# Substitutions in a minibinder against an archaeal 5'-deoxynucleotidase

The target is an archaeal 5'-deoxynucleotidase.

Target sequence: MDDLVEFWGIASRLKSIPRKGWKERLRLDKVESVADHSFGVAALALFEGEKRGYDVGSLLKLALIHDLEEAITGDLTPRDKRRVSKNSLSQMRTEAIRSIIEKIPQTARDSYLGLWQDLRTGRTREARLIKALDKLEMALQAKEYERTGVDRRQLADFYLSATRQVTDQKLRRVLRNAVMHD

Starting binder sequence: MKLSEEDVEKALELARRDKSDLEDIDFSEFSPDQVDFFLQVFFVYDAGKDGEDPEEVEKRIKEIIEEYLN

A model of the two together, with the target as the first chain:
């Protein structure tokens, strides 16, 4: 099997994995996939990275890979994470990341491992921006569901969760404005 | 929009809470007006964490309470 095709096979699973948080909490016939979410994060990262003069190449790589291990683990919600120990969760993620890295060309493996490490630790300004945009994208998507008729009572905790996790002051203002205005 | 004093007090107490308790709130027990009130107050407090004048934050909170209180 060609490693390119095997890598594509892993990545393409994201197109079929529904964002489980939406599925568990909302009575929608169809919810966005993990791939749909990752595209949304990448779009925000492109815009904000250009505006800030950040390394857009790094931002787009980070956005694309930030949930890639979910192709193996599935989209684990906070509820799912409470059902397993922190050690088991860390081990599941590590094994999934290792499996994916084995499909990447050997000359690039250290680079991609570094990107996953950056996301985990928040070491670079690009990684920290992606972590903030990840939560902002979740809130923006929740607002889109609200516009299509989902009861705000079902969405409020997503807005609160995003607000708690977006540390970037400017993006927090964007989030507040988007949630409270049409 | 009309909320009882009890409804306003409950929403305010929750909106002041630190981040550790936010995941335990059952918003299905709130009326739609109570959720709207809660979110407005929550975001005013959040703006205060971004450095807005504490006196302006409290003034804004009082205005929102007066708007919703029956």
């Amino acid at each position: 099997m060609d490693d390119l095709v095997e890598f594509w096979g892993i990545a393409s699973r994201l197109k079929s994995i529904p964002r489980k948080g939406w599925k568990e909490r909302l009575r929608l016939d169809k919810v966005e996939s993990v791939a749909d979410h990752s595209f949304g994060v990448a779009a925000l990262a492109l815009f904000e990275g250009e505006k800030r003069g950040y390394d857009v190449g790094s931002l787009l790589k980070l956005a694309l890979i930030h949930d890639l291990e979910e192709a193996i683990t599935g989209d684990l919600t906070p509820r799912d994470k409470r059902r397993v120990s922190k050690n088991s969760l860390s081990q599941m993620r590590t094994e999934a990341i290792r499996s994916i890295i084995e499909k990447i060309p050997q000359t690039a493996r250290d680079s991609y491992l570094g990107l996953w490490q950056d996301l985990r630790t928040g070491r670079t300004r690009e990684a920290r921006l992606i972590k903030a945009l990840d939560k902002l994208e979740m809130a923006l998507q929740a607002k889109e569901y609200e516009r299509t008729g989902v009861d705000r009572r079902q969405l409020a905790d997503f807005y609160l969760s995003a607000t708690r996790q977006v540390t970037d002051q400017k993006l927090r203002r964007v989030l507040r404005n988007a949630v409270m205005h049409d | 929009m009309k909320l009882s004093e009890e409804d306003v007090e409950k929403a305010l107490e929750l909106a002041r809470r630190d981040k550790s308790d936010l995941e335990d709130i059952d918003f299905s027990e709130f009326s739609p007006d109570q959720v709207d009130f809660f979110l407005q107050v929550f975001f005013v407090y959040d703006a205060g964490k971004d450095g807005e004048d504490p006196e302006e934050v409290e003034k804004r909170i009082k205005e929102i309470i007066e708007e919703y209180l029956n």

All structures are predicted, and every binding outcome is inferred from them rather than measured.

Trial 1. With K19D and V35W, the binder is predicted to bind far worse than the starting design, which remains the reference. Loop residue 19 loses its packing and backbone hydrogen bond with target R164. On helix 2, W35 reaches target A156, but binder F27 and L39 lose contacts nearby, suggesting that the indole crowds them.

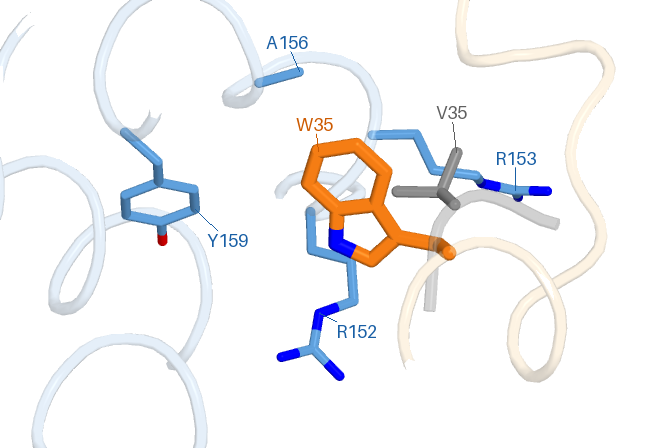
V35W beside target R152, R153, A156 and Y159, with the old side chain gray, the new one orange and target residues blue. The close-ups each come from a single predicted structure, whose polar contacts are dashed; the text counts only contacts that most of the models share.

Trial 2. K19Q and E23D leave predicted affinity about level, and neither is kept. Q19 still lies against target R164, and the shorter D23 preserves the salt bridge to it. The backbone hydrogen bond from position 19 disappears, apparently at little cost.

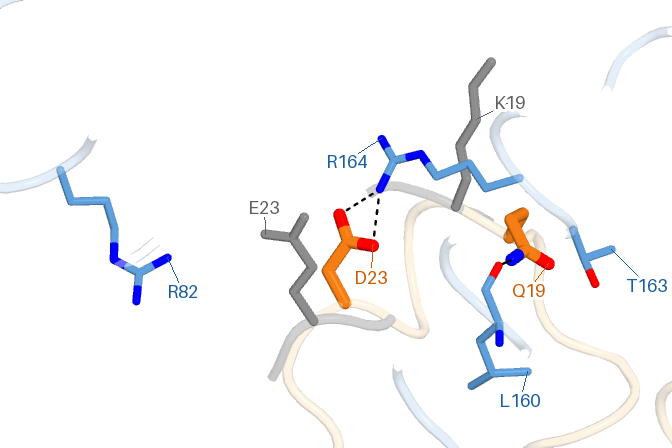
K19Q and E23D near target L160, T163 and R164.

Trial 3. F27Y with D46A scores far below the reference. In the binder loop, Y27 loses contact with target R153. On helix 2, alanine removes the salt bridges to target R172 and R176, and binder D50 also loses its bridge to R176. Leaving these arginines short of acidic partners is a plausible cause, though the tyrosine may contribute.

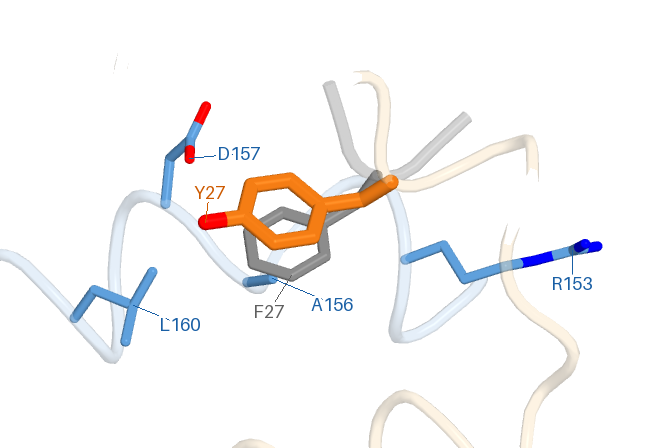
F27Y with target R153, A156, D157 and L160.

Trial 4. With S31L and F43Y, predicted affinity rises, and this design becomes the reference. On helix 2, Y43 keeps the ring's packing against target T163, L175, R176, V179 and M180, and adds hydrogen bonds to T163 and the Y159 backbone. Binder A47 now meets target R176. Loop residue 31 only grazes target R153 in either form, so the new hydroxyl is the likelier source of the gain.

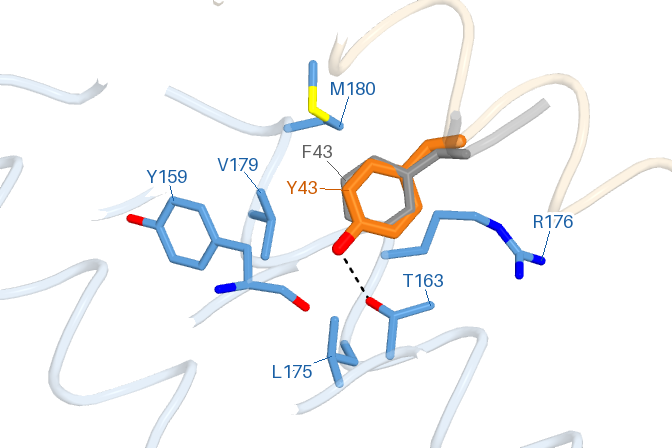
F43Y among target Y159, T163, L175, R176, V179 and M180.

Trial 5. The D36E, F38Y and F42L variant is predicted to bind more weakly than the reference. Along helix 2, E36 keeps the salt bridge to target R152, and Y38 stays against target L160. Whereas F42 rests on target L160 and T163, the smaller leucine merely brushes L160. Binder Y43 also loses its hydrogen bond to target Y159, so looser packing here may be responsible.

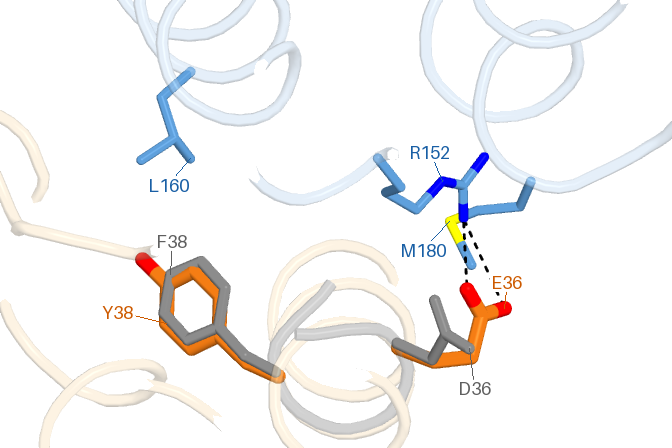
D36E and F38Y with target R152, L160 and M180.

Trial 6. Combining F27E, F30M and F38H makes predicted affinity fall sharply. The variant cannot be placed reliably on the target, so its contacts are unknown. In the reference, binder F27 and F38 both cover target L160, and the F30 backbone hydrogen-bonds to target R153. Glutamate and histidine are probably poor partners for that nonpolar leucine.

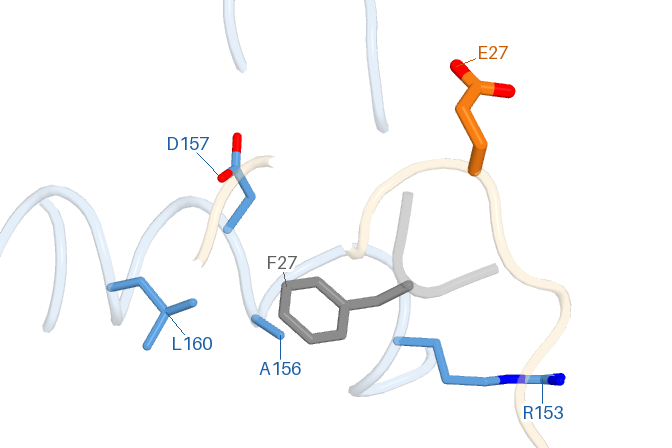
F27E laid onto the reference pose, beside target R153, A156, D157 and L160.

Trial 7. F30Y plus L39E is predicted to bind much worse than the reference. The modelled binding mode is again uncertain. L39, on helix 2, ordinarily sits against target R152 and M180, and burying a carboxylate there could be costly despite the nearby arginine. The loop substitution's share cannot be separated.

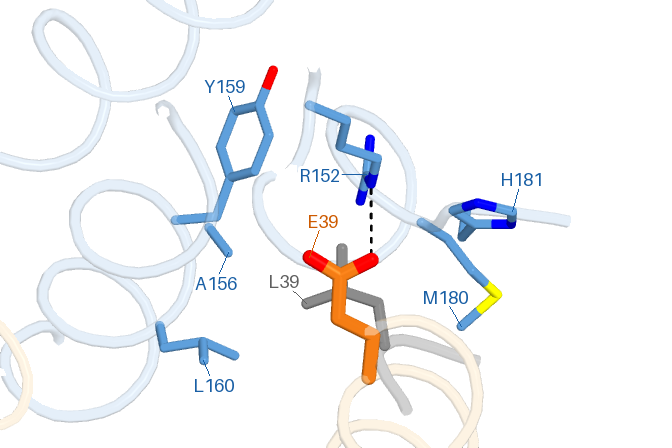
L39E near target R152, A156, Y159, L160 and M180.

Trial 8. L31S, L39F and E56I together score above the reference and are carried forward. F39 trades target M180 for A156, Y159 and L160 while keeping R152, which suggests that the ring better fills this largely nonpolar patch. Binder Q40 switches from packing against target M180 to hydrogen-bonding with its backbone. The restored S31 hardly reaches the target, and position 56 on helix 3 has no lasting contact.

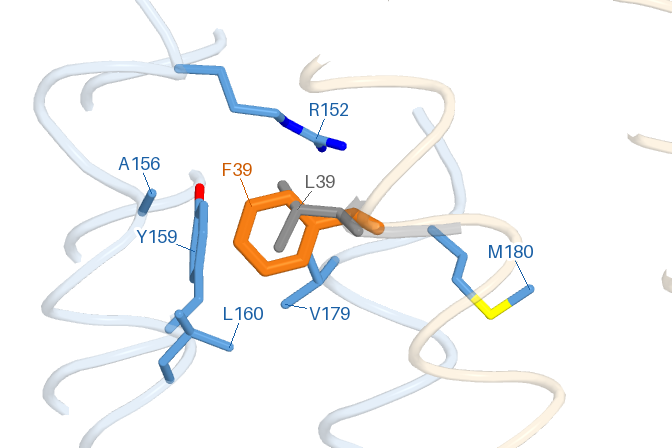
L39F among target R152, A156, Y159, L160, V179 and M180.

Trial 9. After P32L and V35I, predicted affinity decreases. Both helix 2 residues keep their target partners, R153 for position 32 and R152 and R153 for position 35. Farther along, binder Q40 loses its hydrogen bond and A47 leaves target R176, perhaps because the added bulk shifts the helix.

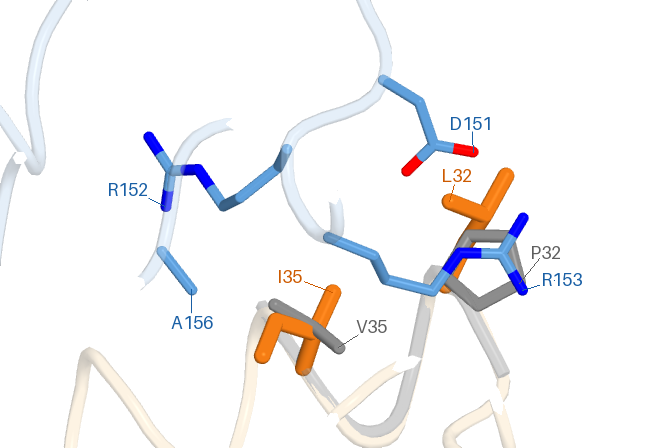
P32L and V35I beside target D151, R152, R153 and A156.

Trial 10. A binder carrying L22F and Q40L is predicted to bind far more weakly. In the loop, F22 extends beyond target L160 to D157 and R164, while binder K19 loses its packing against target T163 and R164, possibly displaced by the ring. L40 touches target M180, but its side chain cannot hydrogen-bond. Either loss could outweigh the added packing.

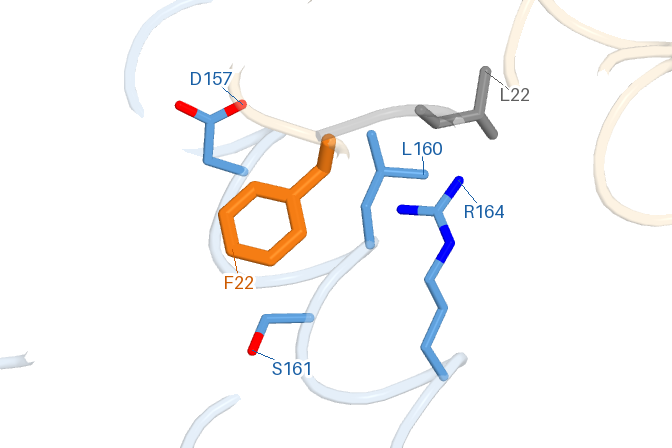
L22F with target D157, L160, S161 and R164.

Trial 11. With P32T and D50L, predicted affinity falls steeply. On helix 2, L50 still touches target R172 but gives up the Q169 contact and the salt bridges to R172 and R176. T32 makes little contact with target R153, and binder Q40 loses its hydrogen bond. As in trial 3, the arginine pair seems to need acidic partners, although losing the proline may also matter.

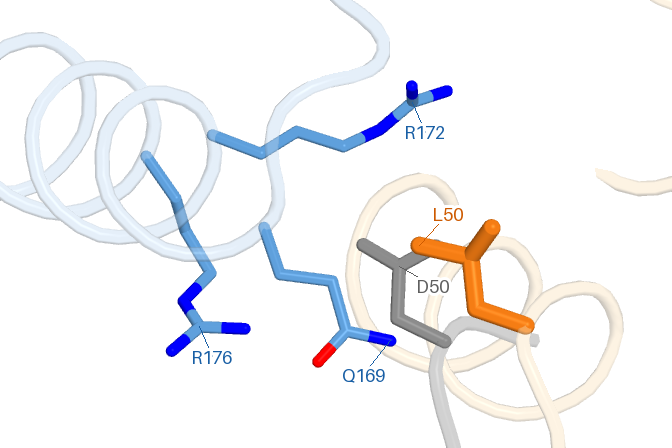
D50L beside target Q169, R172 and R176.

Trial 12. The A11T and D36N variant is predicted to bind more tightly and becomes the reference. Position 11 on helix 1 makes no persistent target contact, and N36 exchanges a salt bridge with target R152 for a glancing touch. The contacts do not explain the gain.

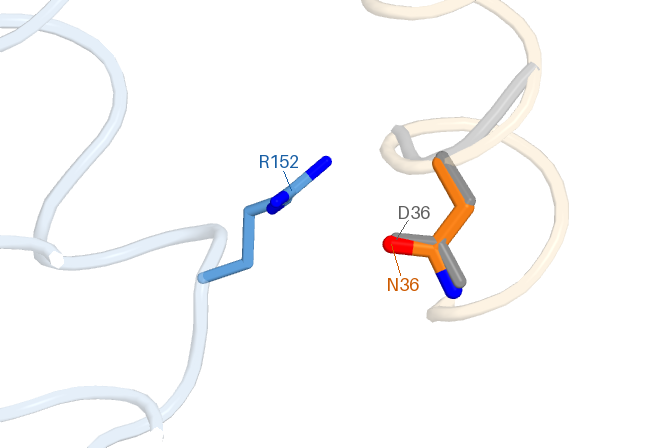
D36N beside target R152.

Trial 13. E9Q, K19E and Y43F score far below the new reference. Position 9 on helix 1 has no stable target contact. E19 replaces a positive charge near target R172 with a salt bridge, which looks favorable. However, F43 cannot hydrogen-bond to target T163, and binder F39, Q40 and A47 lose contacts with target V179, M180 and R176, respectively. The missing hydroxyl is the likeliest cause.

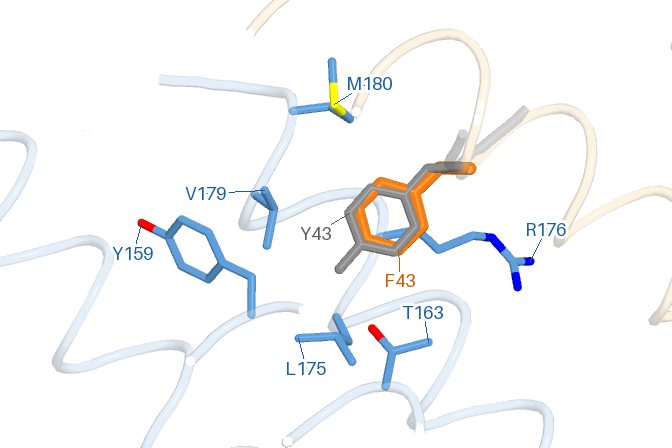
Y43F among target Y159, T163, L175, R176, V179 and M180.

Trial 14. When F42L accompanies Y43F, predicted affinity decreases greatly. L42 keeps target T163 but loses L160. F43 retains the tyrosine's packing without its hydrogen bond to T163, and the bond from binder Q40 to target M180 also disappears. This agrees with trials 5 and 13, though neither substitution is tested alone.

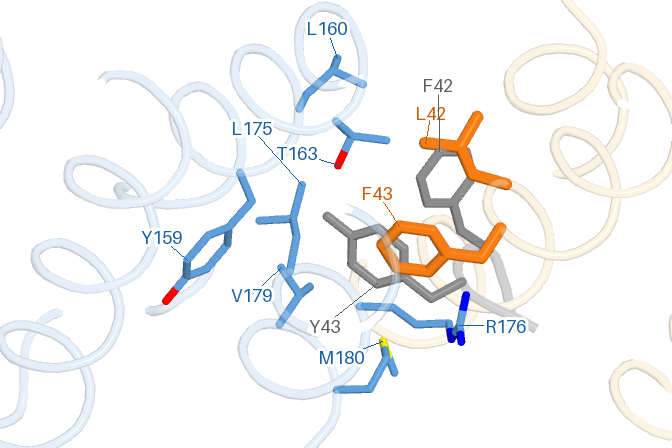
F42L and Y43F near target L160, T163, R176, V179 and M180.

Trial 15. With V35F, N36S and F39Y, the binder is predicted to bind far worse than the reference. Y39 gains a hydrogen bond to the target V179 backbone but leaves A156 and L160. F35 now touches target A156, and S36 has no steady partner. Binder E23 loses its salt bridge to target R164, and binder F38 its contact with L160. The two enlarged side chains may compete for space and unsettle the interface.

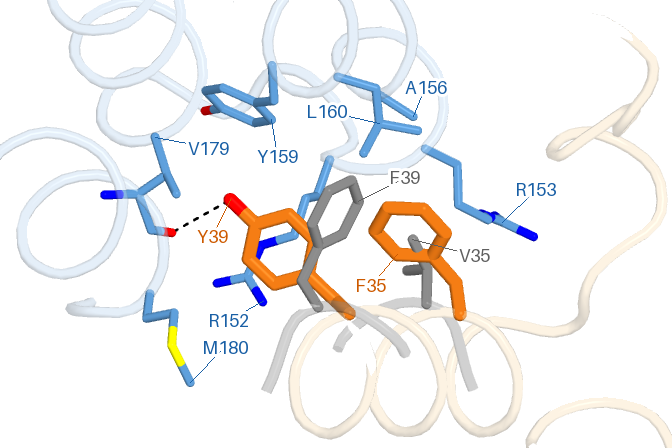
V35F and F39Y with target R152, R153, A156, Y159, L160 and V179.

The best design comes from trial 12. It differs from the start by A11T, D36N, L39F, F43Y and E56I, and is predicted to bind far more tightly, with a confidently modelled interface.

Final binder sequence: MKLSEEDVEKTLELARRDKSDLEDIDFSEFSPDQVNFFFQVFYVYDAGKDGEDPEIVEKRIKEIIEEYLN

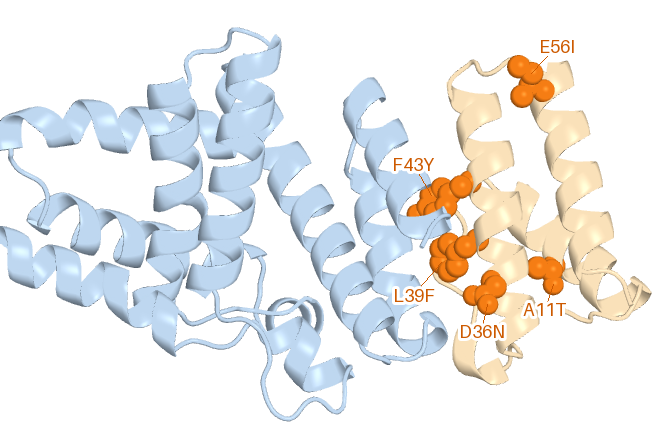
The final complex, with the target pale blue, the binder pale orange and side chains that differ from the start as orange spheres.

Against this helical site, the predictions favor a nonpolar center with acidic flanks. Binder L22, F27, F38, F39 and F42 surround target L160, with phenylalanine the best residue tried at 39. Position 43 appears to need a ring with a hydroxyl for target T163, and position 40 a hydrogen-bonding side chain for the target M180 backbone. Binder D46 and D50 pair with target R172 and R176, and either acid at 23 serves target R164, whereas a salt bridge to R152 seems dispensable. Because substitutions come in groups, these preferences are inferences. The predictions argue against extra bulk at binder positions 22, 32 and 35, polar groups at 27 and 39, leucine at 42, and removal of the Y43 hydroxyl or the acids at 46 and 50.